The target was an Asp23/Gls24 family envelope stress response protein from an Anaerolineae bacterium.

Target sequence: MDEHYEMPPGEVIIAPGVLVTIVAMTAQAQPGVLRLSPRTPSPGLGRIRPRGATAEGLRIDLLDDGAVLVEVHVIADPSARLQDLGKVLQTEITRALEHMAGTRVEAVNVFIDEVEFDGAELKS

Starting minibinder: MSKYEEAYENLKEALEKGDSDLSPEGGEGYAKSFIRYAKDRDPKIFEKLIKLLKEYLEKSNEYGYKLEDFI

Modelled complex:
């Protein structure tokens, strides 16, 4: 009878920078995402969640129960199926964090900040 | 089909299906950016965007947007 000595405690603590990398890689792999927005999300309400990490287009908050709240800001290309893009990002980012970091995801808030057209359209 | 026409069809599809909207998370920034690009580059798409947006705001105004918020 294994008294859970070999069991993980149920909250494997992953460095916030690793979580940022997982989210950034996952988001940028999705069809229709050109890149993350170049701005770091600002702490609009005065740092009510001091634990977490930020990067360009990303904010990850570690909640008191060990879950994470993700904000991701993307720039879309013209081919993006807007009907689906936000939901795909939510699903794939949640899956990646749960699978790779063992972290419960409270929410993934996706912001489609811009659409960007390449230069070929401007010449036509 | 130009990139503007492709983006227009994708936006129109999203708004008509109702699975995406012009919320701050889902479509507001995209629409603002798209309008900015089209305004000086593709007058036909710009006119179509304005018409699409007017129709959407008349049918669904959950966030209280006005047309001028996107111009």
């Amino acid at each position: 009878m294994d008294e859970h000595y070999e069991m993980p405690p149920g909250e494997v603590i992953i460095a916030p920078g690793v979580l940022v990398t997982i989210v950034a890689m996952t988001a940028q792999a999705q069809p229709g995402v050109l890149r993350l927005s170049p701005r770091t999300p600002s702490p609009g309400l005065g740092r009510i969640r001091p634990r977490g990490a930020t990067a360009e287009g990303l904010r990850i908050d570690l909640l008191d129960d060990g879950a994470v709240l993700v904000e991701v800001h993307v720039i879309a290309d013209p081919s993006a199926r807007l009907q689906d893009l936000g939901k795909v990002l939510q699903t794939e980012i949640t899956r990646a964090l749960e699978h790779m970091a063992g972290t419960r995801v409270e929410a993934v808030n996706v912001f489609i900040d811009e659409v960007e057209f390449d230069g070929a359209e401007l010449k036509s | 089909m130009s990139k503007y026409e492709e983006a227009y069809e994708n936006l129109k599809e999203a708004l008509e299906k109702g699975d995406s909207d012009l919320s701050p998370e889902g479509g507001e920034g995209y629409a603002k950016s798209f309008i900015r690009y089209a305004k000086d580059r593709d007058p036909k798409i710009f006119e179509k965007l304005i018409k699409l947006l007017k129709e959407y705001l008349e049918k669904s105004n959950e966030y209280g947007y006005k047309l001028e918020d996107f111009i």

All structures and changes in binding described here came from computer prediction, and none was measured in the lab.

The first variant made the replacements K3P and A7I in the starting design, which served as the template, and came out behind in the prediction. In the binder's first helix, Lys3 and Ala7 had both rested against the target's Pro78 and Phe117. Ile7 kept those partners, but Pro3 met the target's Leu122 instead. The binder shifted, and its Asn10 traded a hydrogen bond to the target's Pro78 backbone for one to Arg81. Either losing lysine's long chain or adding bulk at position 7 could have moved the helix.

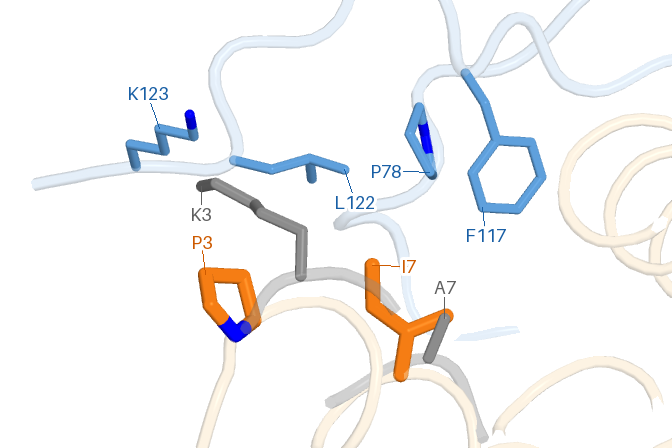
K3P and A7I near the target's Pro78, Phe117 and Leu122, with the old binder laid onto the new pose, old side chains in gray, new ones in orange and target residues in blue. Each close-up shows one of several predicted models, with close polar atoms joined by dashes; some don't hold up in repeat predictions, and the text doesn't count them.

With L11V, E25Q and Y30F, predicted affinity fell. The shorter Val11 no longer reached the target's Leu82, while Gln25, in the loop after the first helix, still lay against the target's Phe111. In the second helix, Phe30 kept tyrosine's nonpolar contacts but lost a backbone hydrogen bond with the target's Ile112. Thinner packing around Leu82 may have contributed.

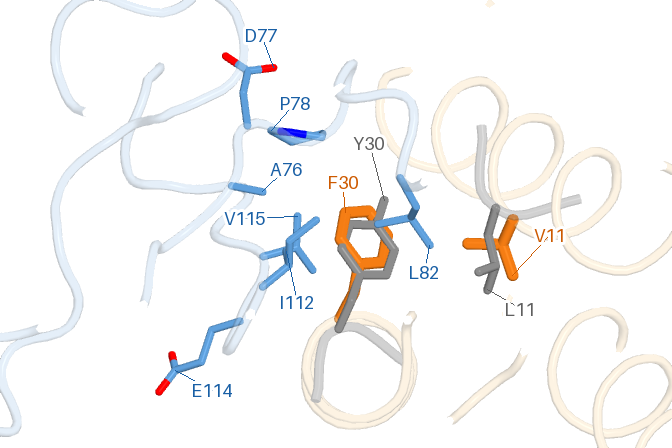
Y30F and L11V beside the target's Ala76, Leu82, Ile112 and Val115.

The combination of E6Y, L11H and P24Q was predicted to be very harmful. Binder Glu6 had touched the target's Pro78 and Ser79, Leu11 had met its Leu82, and Pro24 had grazed its Phe111. The variant could not be placed reliably, so its contacts were unknown, though a polar histidine seemed a poor partner for leucine.

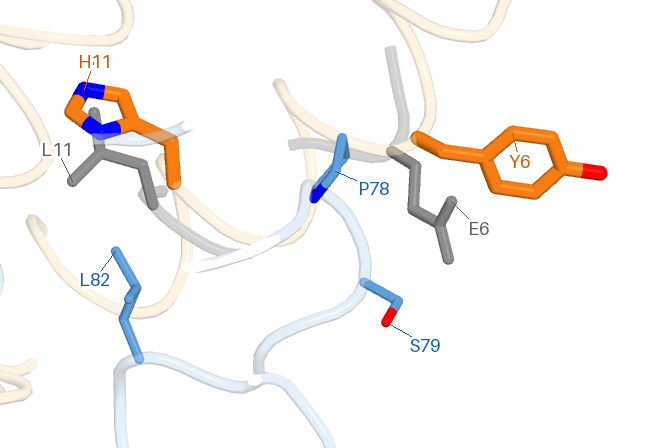
E6Y and L11H laid onto the template's pose, near the target's Pro78, Ser79 and Leu82.

A variant carrying G26F, S33D and R41V was far inferior by the score, and its binding mode was uncertain. Binder Ser33 had sat against the target's Glu114 and hydrogen-bonded to the backbone of its Val115, so an aspartate there may have met charge repulsion. Phenylalanine may also have crowded the loop where Gly26 had brushed the target's Ile112. Binder Arg41 had lacked a steady partner.

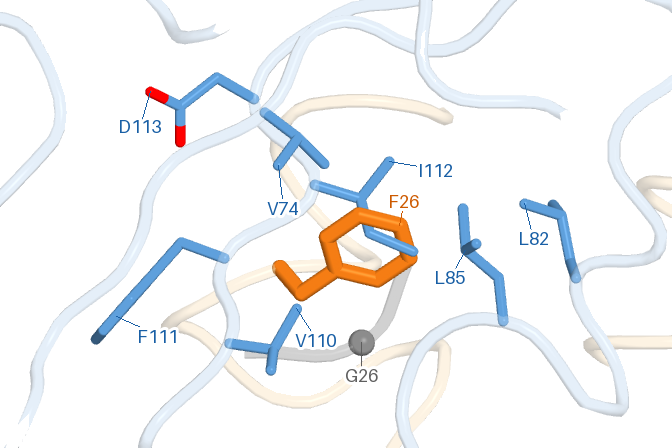
G26F laid onto the template's pose, among the target's Leu82, Val110, Phe111 and Ile112.

The loop replacements P24G and E25P were predicted to be harmless but brought no gain, so the template stayed. Gly24 lost proline's faint contact with the target's Phe111, and Pro25 only skimmed the target strand from Val110 to Ile112, where glutamate had leaned on Phe111. The original side chains were apparently dispensable in this design.

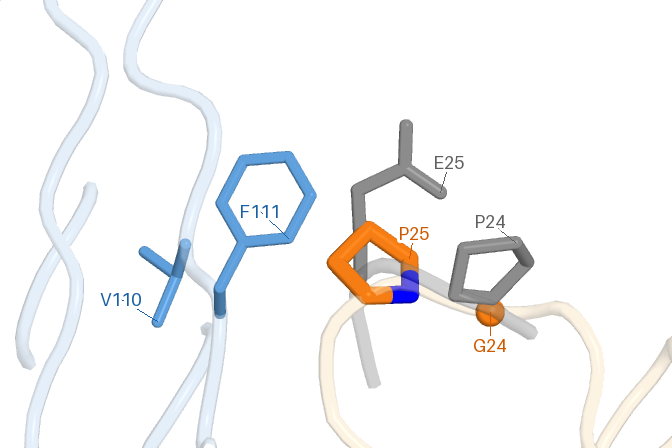
E25P and P24G next to the target's Val110 and Phe111.

Predicted affinity fell sharply with E13V, G26K and S33T.

Valine could not preserve the salt bridge between binder Glu13 and the target's Arg81. Threonine kept a hydroxyl at position 33 but added a methyl close to the target strand, and lysine brought a charge near the target's Ile112. With no dependable structure for the variant, all three remained suspects.

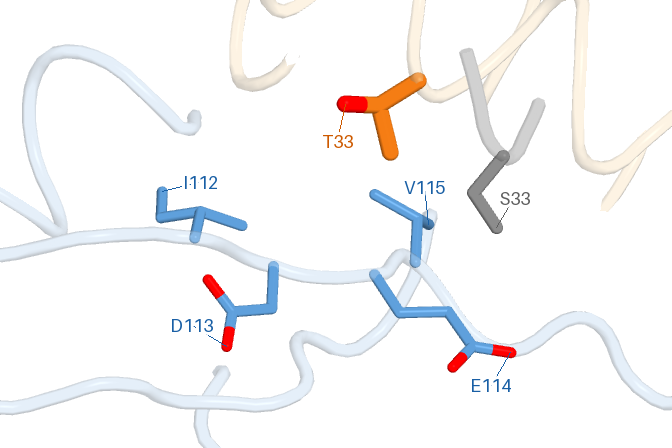
S33T against the target strand from Ile112 to Val115.

Together, L11F, Y30E and R41K came out far behind in the prediction, which found no convincing placement. Binder Tyr30 had covered a nonpolar patch made of the target's Ala76, Leu82, Ile112 and Val115. Burying a glutamate on such a surface is costly, making it the likeliest cause, although the larger Phe11 could also have disturbed packing at the target's Leu82.

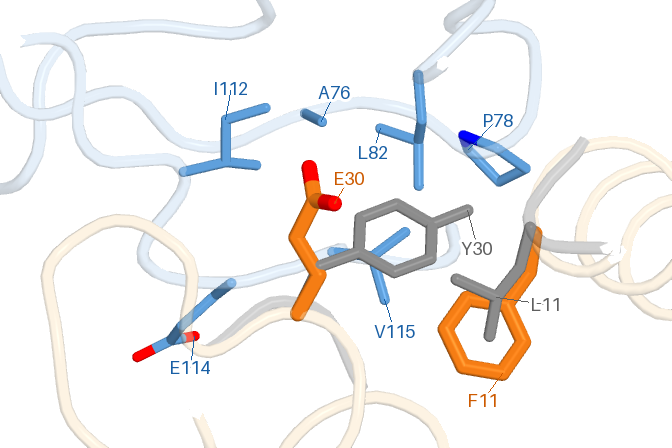
Y30E and L11F laid onto the template's pose, by the target's Ala76, Leu82, Ile112 and Val115.

With A14V, D21N and G26Q, predicted affinity rose, and this variant became the template. In the first helix, Ala14 had touched only the target's Leu82, whereas Val14 also reached its Gln83. Gln26 settled against the target's Ile112, which glycine had hardly met, and loop position 21 still had no lasting contact. Elsewhere, binder Arg41 gained a salt bridge to the target's Asp118, while binder Glu6, Leu11 and Tyr30 each gave up some packing. Better filling of space at positions 14 and 26 was a plausible reason, but no replacement was tested alone.

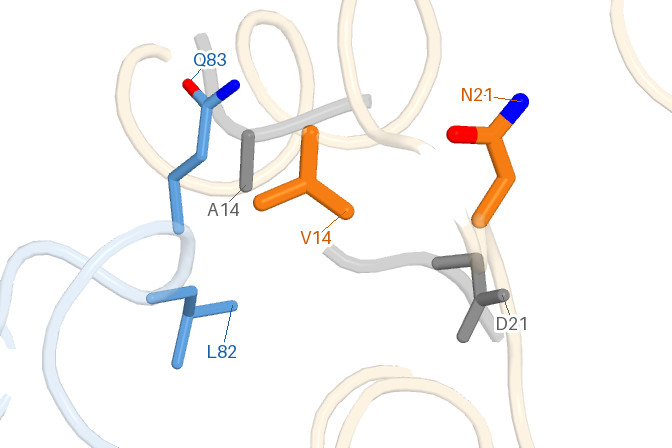
A14V and D21N, shown with the target's Leu82 and Gln83.

Adding L11F, E13S and R41Q gave a variant that was inferior by the score. Phe11 only grazed the target's Leu82, as leucine had in this template. Ser13 exchanged the salt bridge with the target's Arg81 for a hydrogen bond to its Gln83, and Gln41 lost the bridge to its Asp118. Binder Arg36 also parted from the target's Glu114. A new bridge from binder Lys3 to Asp118 seemingly did not make up for the lost charge pairs.

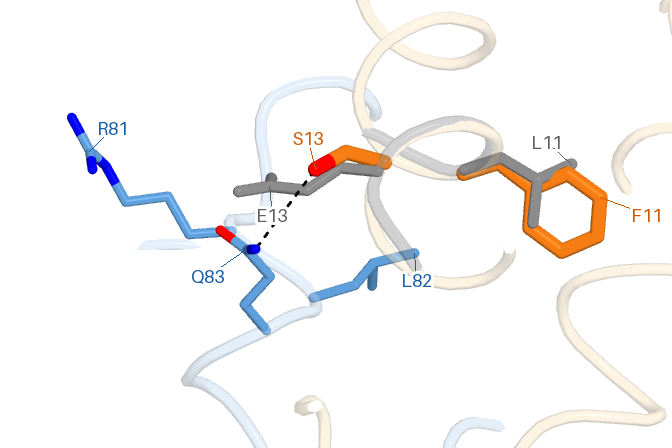
E13S and L11F near the target's Arg81, Leu82 and Gln83.

The pair Q26W and Y30F was predicted to be strongly harmful. Trp26 lay against Gly86 in a target helix, abandoning glutamine's contact with the target's Ile112. Phe30 kept the target's Leu82 and Val115 and added packing and a backbone hydrogen bond with Ile112. Binder Lys3 and Phe34, however, lost their contacts with the target's Pro78 and Val115, respectively. The large indole may have changed how both helices sat.

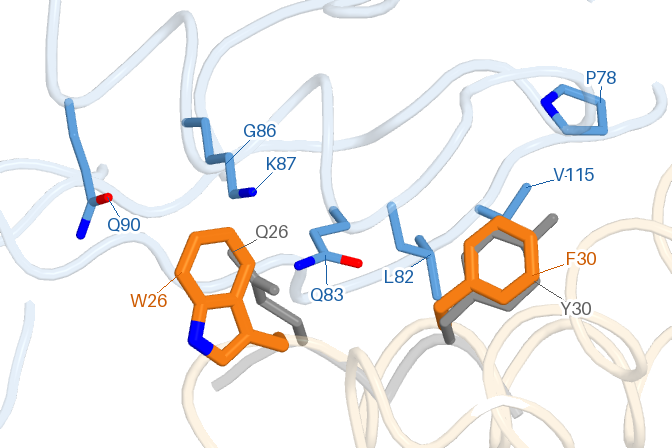
Y30F and Q26W among the target's Leu82, Gln83, Gly86 and Val115.

When N10D and R36H were introduced, predicted affinity fell steeply and no trustworthy complex emerged. Binder Asn10 had hydrogen-bonded to the target backbone at Pro78 and Ala80, and aspartate lacks the amide hydrogens that backbone carbonyls accept. In the second helix, a short and mostly neutral histidine was unlikely to keep Arg36's salt bridge with the target's Glu114.

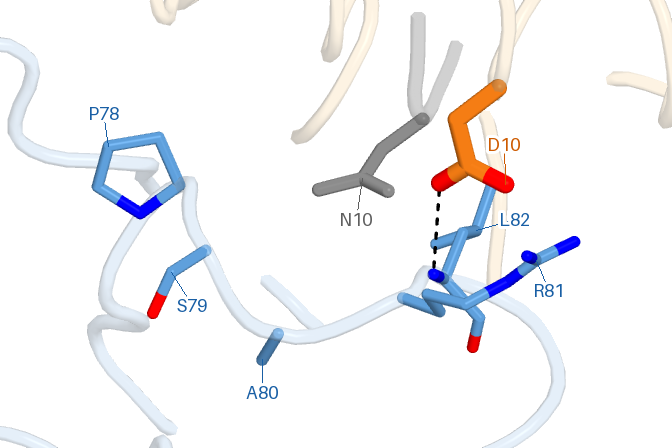
N10D beside the target's Pro78, Ser79, Ala80 and Arg81.

A7V with R41F came out far behind in the prediction, leaving the binder's position unresolved. Phenylalanine could not reproduce Arg41's salt bridge to the target's Asp118. Valine, like isoleucine before it, put a branched side chain where Ala7 had nestled against the target's Pro78 and Phe117, and the two results hinted at a tight space.

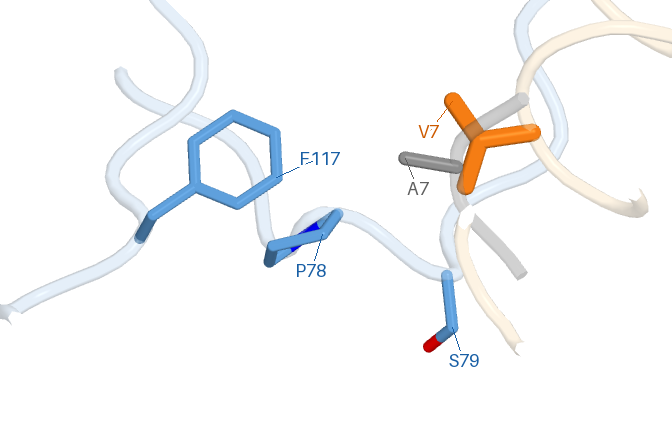
A7V facing the target's Pro78, Ser79 and Phe117.

The variant with E25D, G29A and F34M was much inferior by the score and had no credible pose. Binder Glu25 had lain on the target's Phe111 and shared a backbone hydrogen bond with its Ile112. Binder Gly29 had skirted the target from Ile112 to Glu114, where even a methyl might intrude. At position 34, flexible methionine replaced a ring that had rested on the target's Val115 and Phe117. The three effects could not be separated.

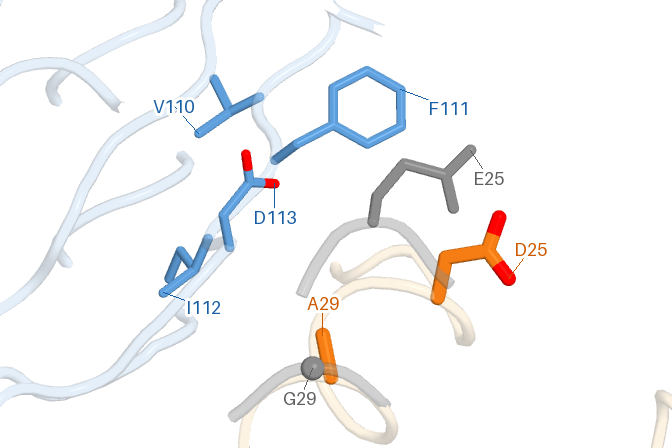
E25D and G29A along the target's Val110, Phe111, Ile112 and Asp113.

Combining A7K with V14A was predicted to do considerable harm, and the binder could not be docked with any certainty. Position 14 reverted to alanine, which had previously reached the target's Leu82 but not its Gln83. Since the starting design had tolerated that alanine, the long, charged lysine facing the target's Pro78 and Phe117 seemed the greater problem.

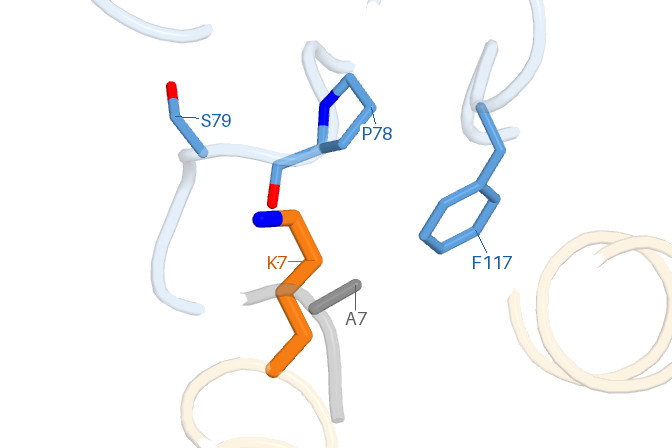
A7K next to the target's Pro78, Ser79 and Phe117.

E25Y and S33K brought a large fall in predicted affinity, again without a reliable structure. Tyrosine might have disturbed the loop's hold on the target's Phe111 and Ile112. Lysine, like aspartate and threonine earlier, was larger than Ser33, suggesting that bonding to the target's Val115 backbone left little spare room.

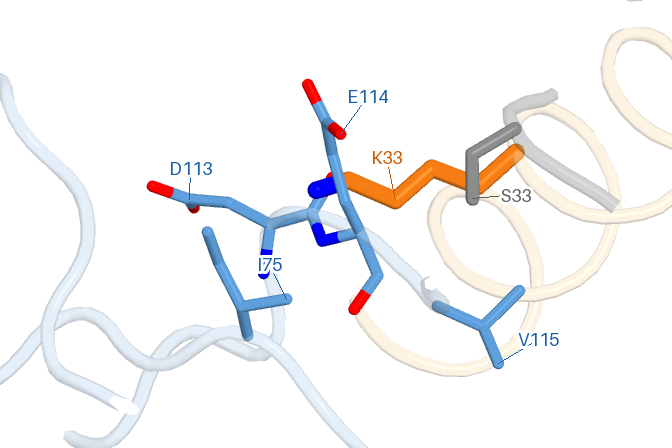
S33K laid onto the template's pose, near the target's Asp113, Glu114 and Val115.

A variant with E13Q, G18D and Y30F came out well behind in the prediction. Gln13 lost the salt bridge to the target's Arg81 and only brushed its Gln83, while Asp18 in the loop lost glycine's slight contact with Gln83. Phe30 actually gained contacts, and the loop's backbone bond to the target's Ile112 passed from Glu25 to Gln26. The missing charge pair was a possible cause, but the contacts did not fully explain so large a drop.

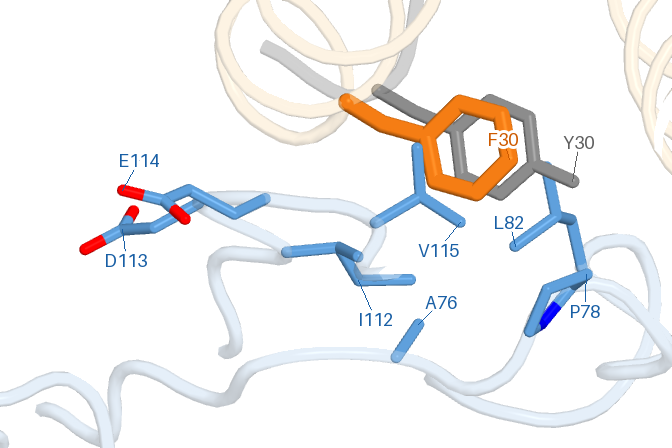
Y30F among the target's Ala76, Leu82, Ile112 and Val115.

The pair E6M and D42H was predicted to be helpful, and both replacements entered the template. Met6 lay against the target's Ser79 just as glutamate had, and loop position 42 had no steady partner before or after. The gains appeared elsewhere: binder Glu13 met the target's Gln83, Gln26 hydrogen-bonded to the target's Val110 backbone, and Tyr30 regained the target's Ala76. Removing two negative charges may have suited a target face bearing several acidic residues, but the local contacts did not explain the result.

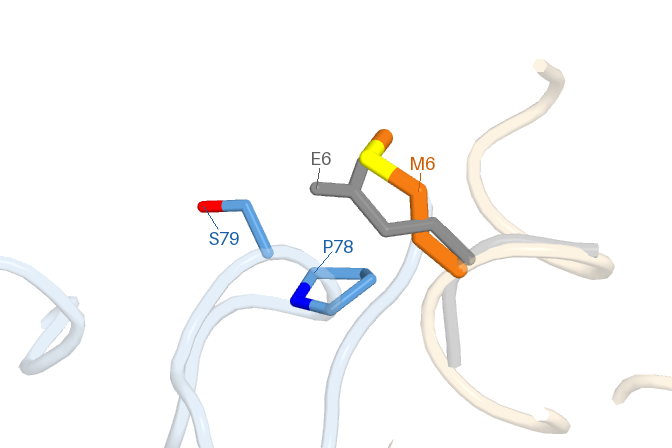
E6M beside the target's Pro78 and Ser79.

With K17S and D40K, the variant was inferior by the score. Binder Lys17 had sat near the like-charged Arg81 of the target, and serine replaced that pairing with a hydrogen bond to the target's Gln83. Loop position 40 made no lasting contact either way. Binder Tyr30 gained a backbone bond with the target's Ile112, but Gln26 lost its packing there, which may have outweighed the apparent improvements.

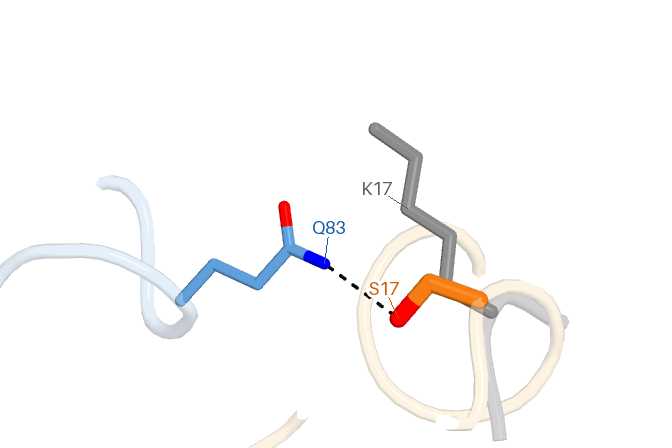
K17S next to the target's Gln83.

The best design overall carried E6M, A14V, D21N, G26Q and D42H. It came out far ahead of the start in the prediction, with a confidently modelled interface.

Final sequence: MSKYEMAYENLKEVLEKGDSNLSPEQGEGYAKSFIRYAKDRHPKIFEKLIKLLKEYLEKSNEYGYKLEDFI

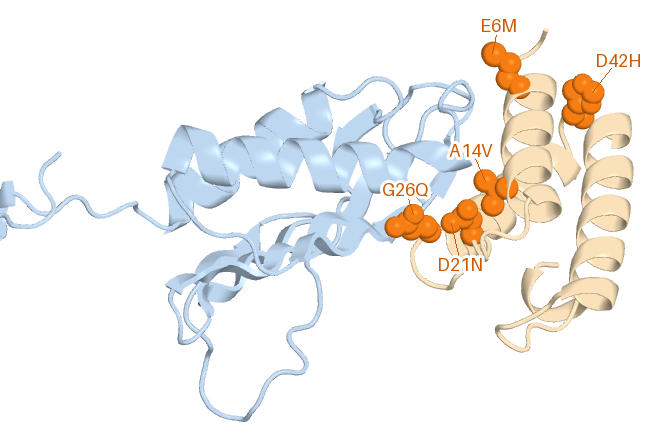
The final complex, with the target in pale blue, the binder in pale orange and side chains that differ from the start as orange spheres.

The predictions favored a binder that covered two nonpolar areas of the target. Around the target's Pro78 and Phe117, that meant a small Ala7 accompanied by Lys3 and the rings of Tyr4, Phe34 and Tyr37. Around its Leu82 and Ile112, it meant Tyr30 with the medium-sized Val14 and Gln26. Polar anchors completed the fit: binder Asn10 and Ser33 bonded to the target's backbone, while Glu13 and Arg36 paired with its Arg81 and Glu114.

Variants fared worse in the predictions when they enlarged binder position 7 or 33, removed the acid at 13, put an aromatic ring or lysine at 26, or replaced Asn10, Leu11 or Tyr30. Because every variant combined several replacements, these preferences remained inferences from groups of changes.